The target was a PRC-barrel domain-containing protein from Bacteria candidate phyla.

Target sequence: MLKSITEIGNSRVIDFDDSRILGKVTNWIINPEQRKISAFLIKPTGLFKTTLAVSTMDVIEYGPKLIIVKNESALVAPQEVVHLPKLIRQRYKVLGNPVVTQANKKLGTVSELLFETIDSTIQRIYVEPNFLGALKQPDLIISADKIIQITPQKIVVQNDDYAWQPTKTTAIAAH

Starting nanobody, numbered sequentially along the chain: DVQLQASGGGSVQAGGSLRLSCVASQNNVILYFAGWYRQVPGSQRERVALILGLHTEYAGSVEGRFTISRDNAKNSIYLQMNNLKPEDSAVYYCRAFYGEFYWGQGTQVTVSS

Computed backbone of the complex, before any changes:
Amino acid sequence: MLKSITEIGNSRVIDFDDSRILGKVTNWIINPEQRKISAFLIKPTGLFKTTLAVSTMDVIEYGPKLIIVKNESALVAPQEVVHLPKLIRQRYKVLGNPVVTQANKKLGTVSELLFETIDSTIQRIYVEPNFLGALKQPDLIISADKIIQITPQKIVVQNDDYAWQPTKTTAIAAH
Amino acid sequence: DVQLQASGGGSVQAGGSLRLSCVASQNNVILYFAGWYRQVPGSQRERVALILGLHTEYAGSVEGRFTISRDNAKNSIYLQMNNLKPEDSAVYYCRAFYGEFYWGQGTQVTVSS
């Protein structure tokens, strides 16, 4: 199943065993080499709690504005997840980043990301076009297999004819 | 804010059946994560059935006798209770998540020997 990162970014974390809210998602951490969401950062329920992490490997279900884990032990300190502190410091944001082709043609900025819930792999990015002299256009939808590189500053995609055609059929086909 | 209305309780002889209903007050609410709980005086509420998407789970004491279901068109969840036993007598509560967890008011189930 595909899930929107912007929806999940506003989700509650719930334990399955006790049906209790454990906290709120405050961020997500991308591994650019694996093209995956590695973890969510969580503000636990309660006053003045330290940020914790949930590895995507410990998520048992994604629902509408919710992430379900088996129990509270899925929330751990970020340093307890292999490589996570490094990924956090590297700040692979993706959302809001520029998207360019290999030929340095600017396509726009990332407005949305869809990931596969089974393996946490990034599947699609939505790209809002730049506002240079164009009519308002729908977002470009770019499949992850056209992504060449994810960096902290930009997303590089294959050279291709990412042309807008102002019809509803073109918007549907781009999906 | 969601309000949950539970109903369908009553008195029945052992071996009988009842169907509990829980209706959400707002249209277009999807009760994706919801459950039924029961409580006898002096005890904590016990989760007897859970629905999470297409997954269902039951307390061992009711498995095979109780069935939870959801009807999204009616903003409702149900508990079909078959082969009722005196130990099933309790106040039954529905609970559902929609941004936060909400409780319905209780509905009394009484099973006579």

All structures and outcomes were computed rather than measured, with each effect judged by comparing the scores of predicted interfaces.

## Design 1: Tyr32Pro + Arg95Lys

Tyr32, in the nanobody's CDR1, hydrogen-bonded to the target's Glu61 and lay against that residue, Gly63 and Pro64. Arg95, in CDR3, hydrogen-bonded to the backbone of the target's Ser19. With both swapped, the design was less likely to bind, by the model, and the starting nanobody remained the parent sequence.

Lys95 preserved the backbone bond, and the binder's Phe33 gained a contact with the target's Phe16. Pro32 touched the target's Pro64 and Leu66 but no longer reached Glu61 or Gly63. Losing the broad tyrosine ring was a plausible cause, although the swaps were not separated.

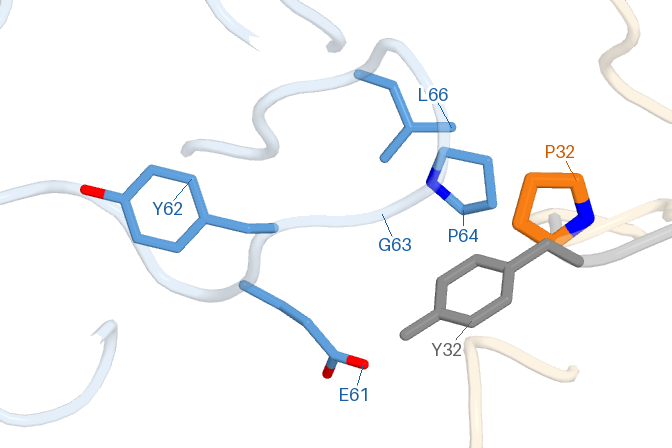
Tyr32Pro beside the target's Glu61, Gly63, Pro64 and Leu66, with the old side chain gray, the new one orange and target residues blue. In every panel, a dashed line is a polar contact in that particular model; the text counts only contacts that most of the models share.

## Design 2: Phe33Pro + Leu52Phe

Phe33 of CDR1 rested on the target's Ile14, Ser19 and Ile68, while Leu52 of CDR2 touched the target's Phe16 and Ile68. The double swap was inferior by the score and was dropped.

The model could not place this nanobody reliably, so there were no new contacts to interpret. Proline may have left a hydrophobic patch uncovered, or the larger residue at 52 may have crowded it.

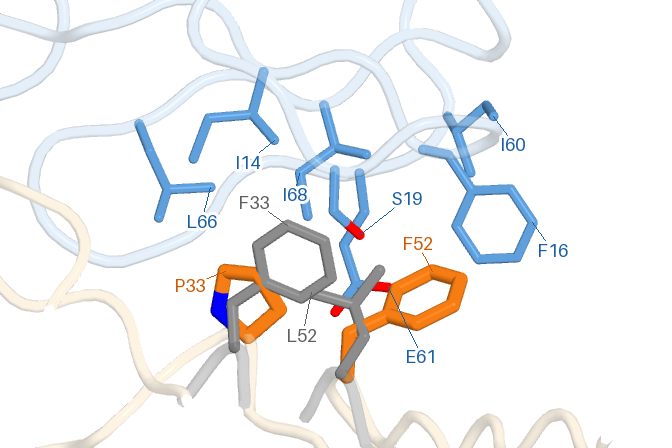
Phe33Pro + Leu52Phe with the target's Ile14, Phe16, Ser19 and Ile68.

## Design 3: Phe33Asp

This swap replaced only the ring that covered the target's Ile14, Ser19 and Ile68. It was predicted to weaken binding greatly, and Phe33 stayed.

No dependable binding arrangement emerged. Aspartate is short and charged, and burying it against isoleucines would strip away its water without supplying a partner for the charge. That probably made it a poor match for this surface.

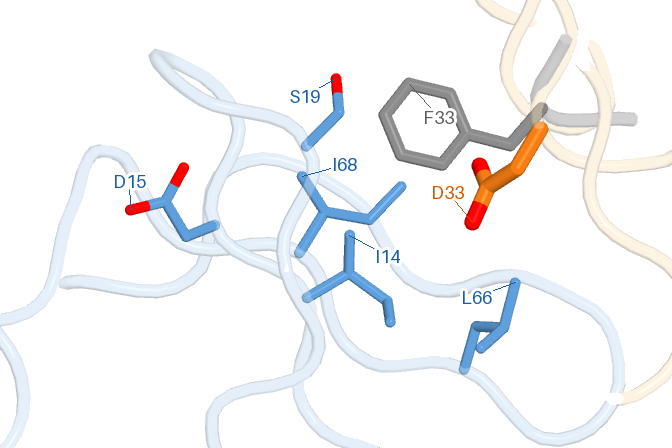
Phe33Asp near the target's Ile14, Asp15, Ser19 and Ile68.

## Design 4: Tyr32Arg + Leu50Tyr

Arginine replaced the tyrosine lying along the target's Glu61, Gly63 and Pro64, and tyrosine replaced the CDR2 leucine touching the target's Phe16. By the model, this design was far less likely to bind than the parent sequence, which was kept.

Its position on the target was uncertain. In principle arginine could pair with Glu61 and tyrosine could stack with Phe16, but complementary chemistry helps only if the geometry allows it. Neither swap could be blamed separately.

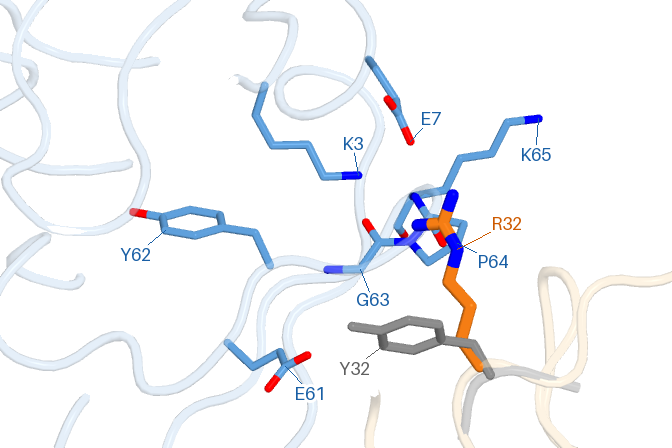
Tyr32Arg, laid onto the earlier design's pose, near the target's Glu61, Tyr62, Gly63 and Pro64.

## Design 5: Arg95Asn

Arg95 reached from CDR3 to bond with the backbone of the target's Ser19. Shortening it to asparagine left predicted binding essentially unchanged, and the swap was not adopted.

Asn95 only grazed Ser19. In the nanobody's framework, Tyr37 formed a new hydrogen bond to that serine, while Arg47 lost its bond to the backbone of the target's Asp17. The polar contacts here seemed able to rearrange, making arginine at 95 dispensable.

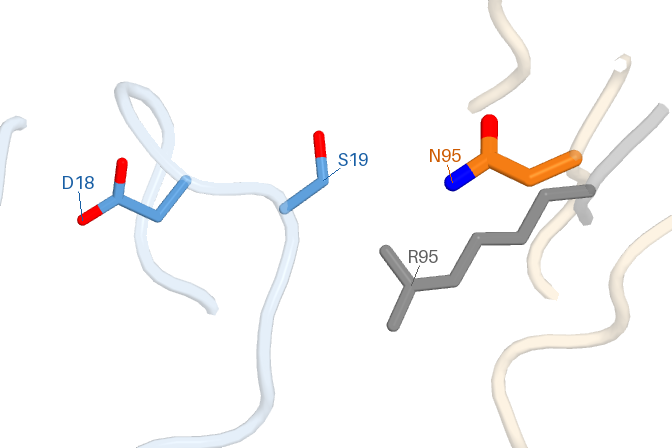
Arg95Asn beside the target's Asp18 and Ser19.

## Design 6: Tyr32Thr + Leu52Phe

These swaps changed the tyrosine bonded to the target's Glu61 and the leucine touching its Phe16 and Ile68. The pair proved inferior by the score and was set aside.

Phe52 had the same partners as leucine. Thr32 touched the target's Gly63, Pro64 and Leu66 but lost Glu61, and the salt bridge between the binder's Glu100 and the target's Arg12 also disappeared. Either loss could have contributed, and the added bulk at 52 evidently did not compensate.

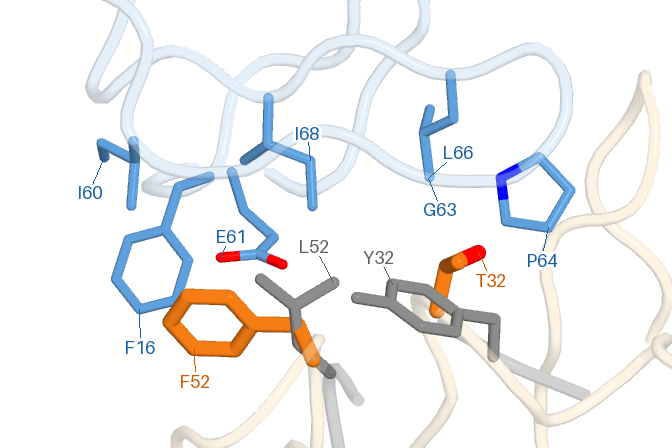
Tyr32Thr + Leu52Phe with the target's Phe16, Glu61, Gly63, Pro64, Leu66 and Ile68.

## Design 7: Tyr32Asn

Tyr32 offered both a hydrogen bond to the target's Glu61 and a flat face against Gly63 and Pro64. Swapping it alone for asparagine made the nanobody much less likely to bind, by the model, so the parent sequence stood.

The prediction did not settle on a trustworthy complex. Asparagine can donate hydrogen bonds, but it probably lacked the reach and surface area to stand in for the ring.

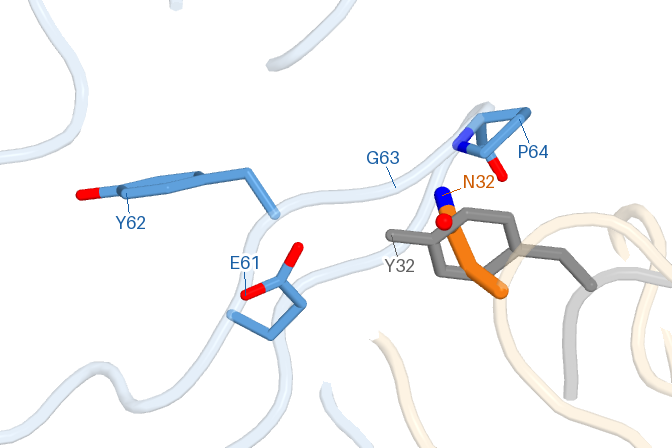
Tyr32Asn beside the target's Glu61, Tyr62, Gly63 and Pro64.

## Design 8: Tyr32Leu + Phe101Leu

Leucine replaced both Tyr32, at the target's Glu61 to Pro64 stretch, and Phe101 of CDR3, which covered the target's Ile14, Ser19, Arg20 and Ile21. A large weakening of binding was predicted, and neither swap was retained.

The model found no convincing placement. Leucine is hydrophobic but smaller than either aromatic residue and not flat, so it may have fitted poorly at one or both sites.

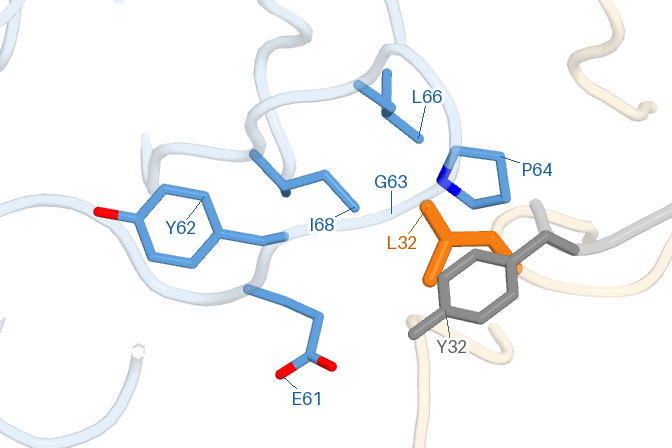
Tyr32Leu with the target's Glu61, Gly63, Pro64 and Leu66.

## Design 9: Tyr32Val

Valine took the place of the ring spanning the target's Glu61, Gly63 and Pro64. The design scored as inferior to the parent sequence and was discarded.

Val32 touched only Pro64. A short, branched side chain apparently could not cover the neighboring strand, and it had no way to hydrogen-bond to Glu61.

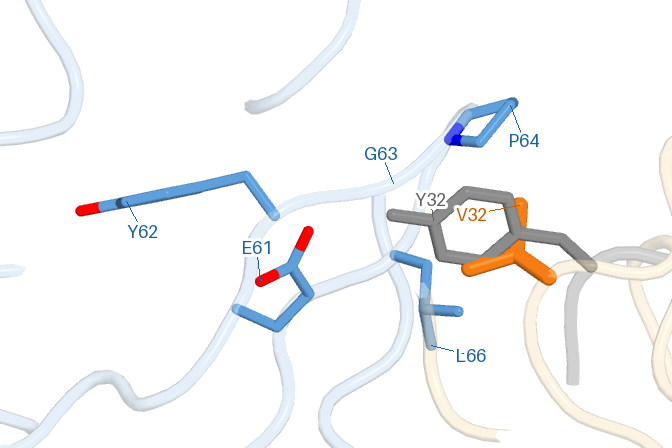
Tyr32Val near the target's Glu61, Gly63 and Pro64.

## Design 10: Phe33Tyr

This swap added a hydroxyl to the ring resting on the target's Ile14, Ser19 and Ile68. The model judged the design less likely to bind, and phenylalanine was retained.

The nanobody shifted on the target. Tyr33 bonded to the backbone of the target's Gly63 and touched Phe16, Leu66 and Ile68, leaving Ile14 and Ser19. The binder's Arg47 gained a salt bridge to the target's Asp17, His55 met the target's Ile60, and Arg95 gained a bond to Ser19. However, the binder's Tyr32 lost its hold on Glu61 and Gly63. Accommodating the hydroxyl seemed to cost more in fit than the new bonds returned.

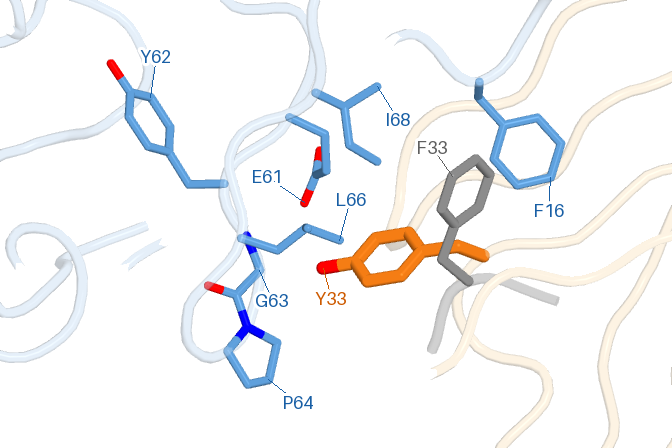
Phe33Tyr among the target's Phe16, Gly63, Leu66 and Ile68.

## Design 11: Phe97Trp

Phe97 of CDR3 lay against Arg12, Ile14, Ile21 and Leu66, all on strands of the target. Enlarging it to tryptophan was predicted to weaken binding, so the parent sequence was unchanged.

Trp97 kept these partners and added a hydrogen bond to the backbone of the target's Pro64. The contacts therefore did not explain the result, though the larger ring may have been a strained fit.

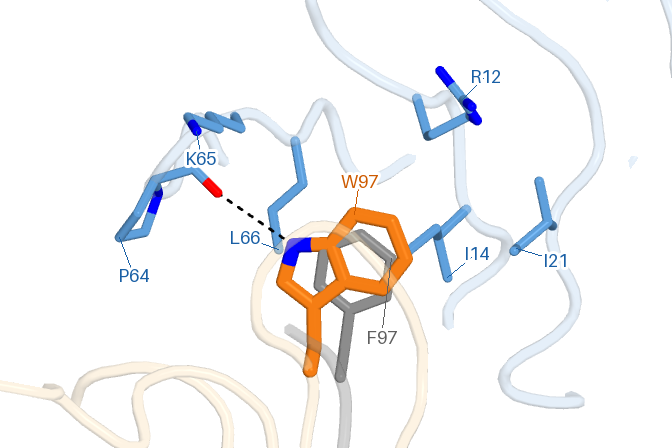
Phe97Trp with the target's Arg12, Ile14, Ile21, Pro64 and Leu66.

## Design 12: Glu57Tyr

Glu57 of CDR2 lay against Phe16, a loop residue of the target. With tyrosine there, the design was more likely to bind, by the model, and it became the parent sequence.

Tyr57 touched the same phenylalanine, while the binder's Arg47 lost its bond to the backbone of the target's Asp17. An aromatic ring was probably a better neighbor for Phe16 than a carboxylate. Removing a negative charge near the target's aspartate-rich loop may also have helped.

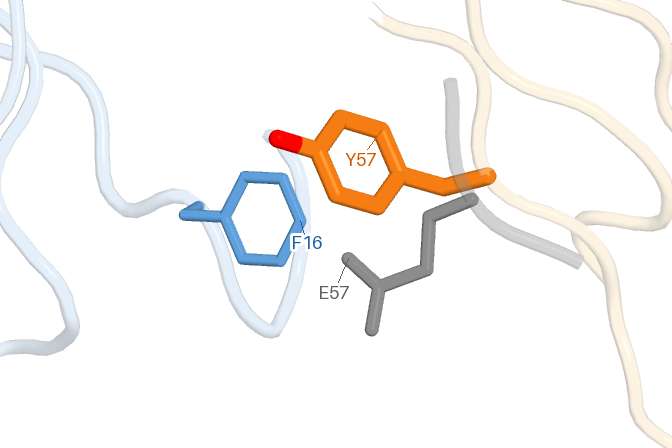
Glu57Tyr beside the target's Phe16.

## Design 13: Tyr32Leu

In the parent sequence, now carrying Tyr57, Tyr32 bonded to the target's Glu61 and also touched Gly63, Pro64 and Leu66. Leucine at this position was far inferior by the score and was not kept.

Leu32 held on to Pro64 alone. Since this was a single swap, it indicated that hydrophobic character was not enough at 32, and it suggested that the same swap could have accounted for much of the loss in design 8.

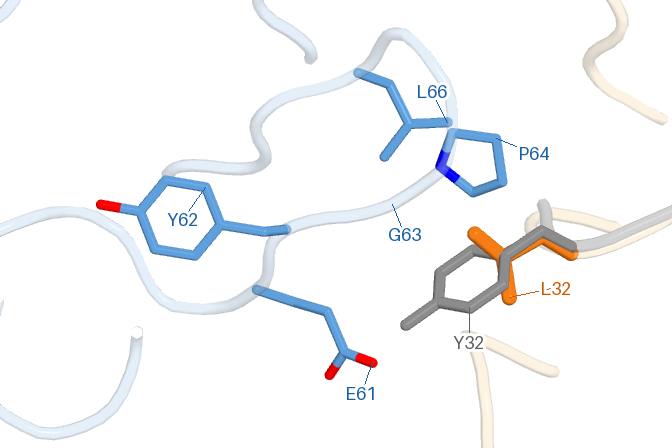
Tyr32Leu near the target's Glu61, Gly63, Pro64 and Leu66.

## Design 14: Tyr32His + Glu100Ile

Histidine replaced the tyrosine that contacted the target's Glu61, Gly63, Pro64 and Leu66. Isoleucine replaced Glu100 of CDR3, which formed a salt bridge with the target's Arg12. Predicted binding weakened sharply, and both swaps were dropped.

His32 reached only Gly63 and Pro64. Ile100 could not pair with arginine and merely brushed the target's Ile21. The smaller, more polar ring and the missing charge pair were both plausible causes.

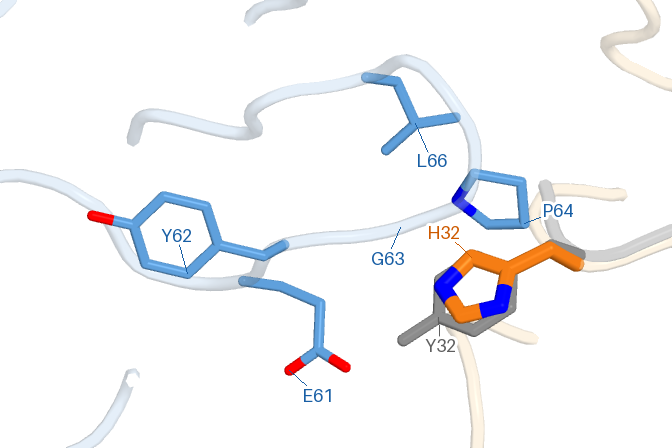
Tyr32His beside the target's Glu61, Gly63, Pro64 and Leu66.

## Design 15: Tyr32Phe + Leu52Ile

One swap removed the hydroxyl from Tyr32, the residue bonded to the target's Glu61. The other reshaped Leu52, which by now touched the target's Phe16, Glu61 and Ile68. This design was superior by the score, and both swaps joined Tyr57 in the parent sequence.

Phe32 made no hydrogen bond but lay along the target from Glu61 through Pro64 and against Leu66. Ile52 kept Phe16 and Ile68 while losing Glu61. Together with the earlier swaps at 32, this suggested that the six-membered aromatic ring mattered more than its hydroxyl. The gain itself could have come from either swap.

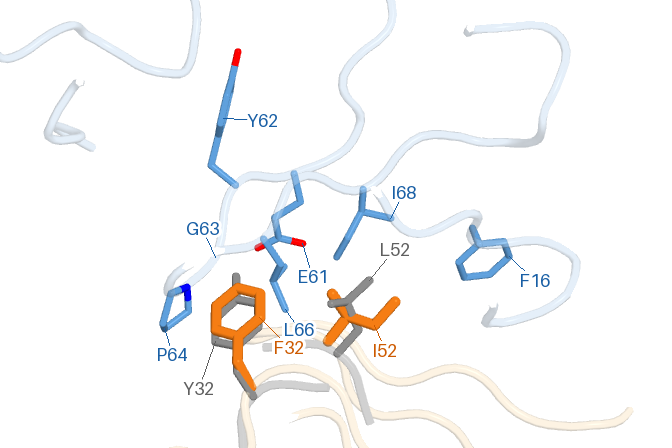
Tyr32Phe + Leu52Ile with the target's Phe16, Glu61, Tyr62, Gly63, Pro64, Leu66 and Ile68.

## Design 16: Gly53Pro + Arg95Lys

Gly53 of CDR2 had only a glancing contact with the target's Glu61, and Arg95 still bonded to the backbone of the target's Ser19. The two swaps were predicted to strengthen binding and were carried forward.

Pro53 settled against the target's Glu61 and Gly63, and the binder's Ile52 also reached Glu61, while Phe32 withdrew from Glu61, Tyr62 and Gly63. Lys95 kept the backbone bond and rested against Ser19. The binder's Tyr37 gained a bond to that serine, and Phe33 reached the target's Phe16.

Proline may have stiffened CDR2 while taking over surface from Phe32, and lysine may have left room for Tyr37. Neither swap was tested alone, and Arg95Lys had also been part of the inferior design 1, so the credit belonged to the pair.

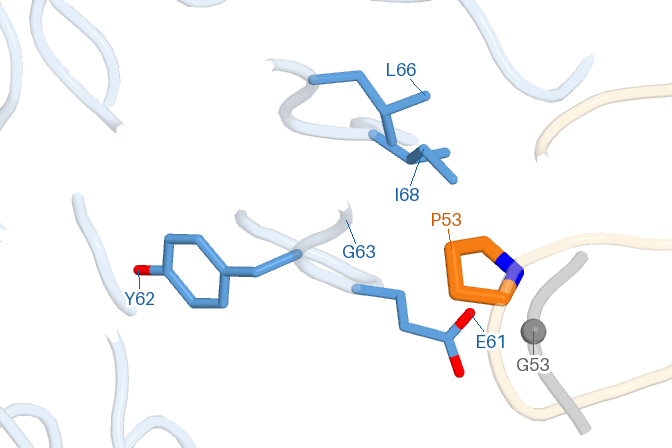
Gly53Pro beside the target's Glu61, Tyr62 and Gly63.

## The final nanobody

The best design carried Tyr32Phe + Leu52Ile + Gly53Pro + Glu57Tyr + Arg95Lys. By the model, it was far more likely to bind than the starting nanobody, and its interface was predicted with confidence.

Final sequence: DVQLQASGGGSVQAGGSLRLSCVASQNNVILFFAGWYRQVPGSQRERVALIIPLHTYYAGSVEGRFTISRDNAKNSIYLQMNNLKPEDSAVYYCKAFYGEFYWGQGTQVTVSS

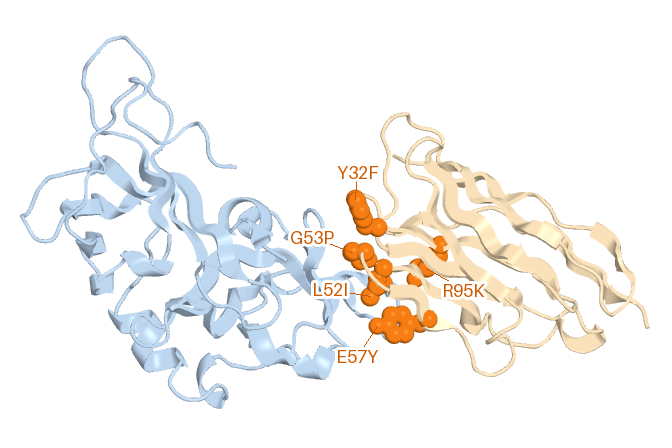
The whole final complex, with the target pale blue, the binder pale orange and the side chains that differ from the start as orange spheres.

The predictions favored a binder that covered the target's hydrophobic strand residues, Ile14, Ile21, Leu66 and Ile68, with phenylalanines at 33, 97 and 101. Around the target's Phe16 they favored Leu50 and an aromatic residue in place of glutamate at 57.

Along the target's Glu61 to Pro64 stretch, the preferred binder had phenylalanine or tyrosine at 32, best seen as Phe32 with Ile52 and Pro53. In that arrangement Phe32 touched only Pro64, while CDR2 covered Glu61 and bonded to it through His55 and the backbone of Leu54.

Polar contacts completed the modelled interface. The binder's Glu100 and the backbone of Gly99 engaged the target's Arg12, and Tyr37, Arg47 and Lys95 bonded to the target's Ser19. Position 95 tolerated polar side chains of different lengths.

The predictions argued against small or aliphatic residues at 32, a charge or hydroxyl at 33, and tryptophan at 97. Phe52, Tyr50, Leu101, Ile100, Pro33, Arg32 and His32 appeared only in inferior double swaps, so the evidence against each was weaker. Overall, the model favored well-fitted rings and nonpolar surface, and an extra hydrogen bond did not by itself make a design better.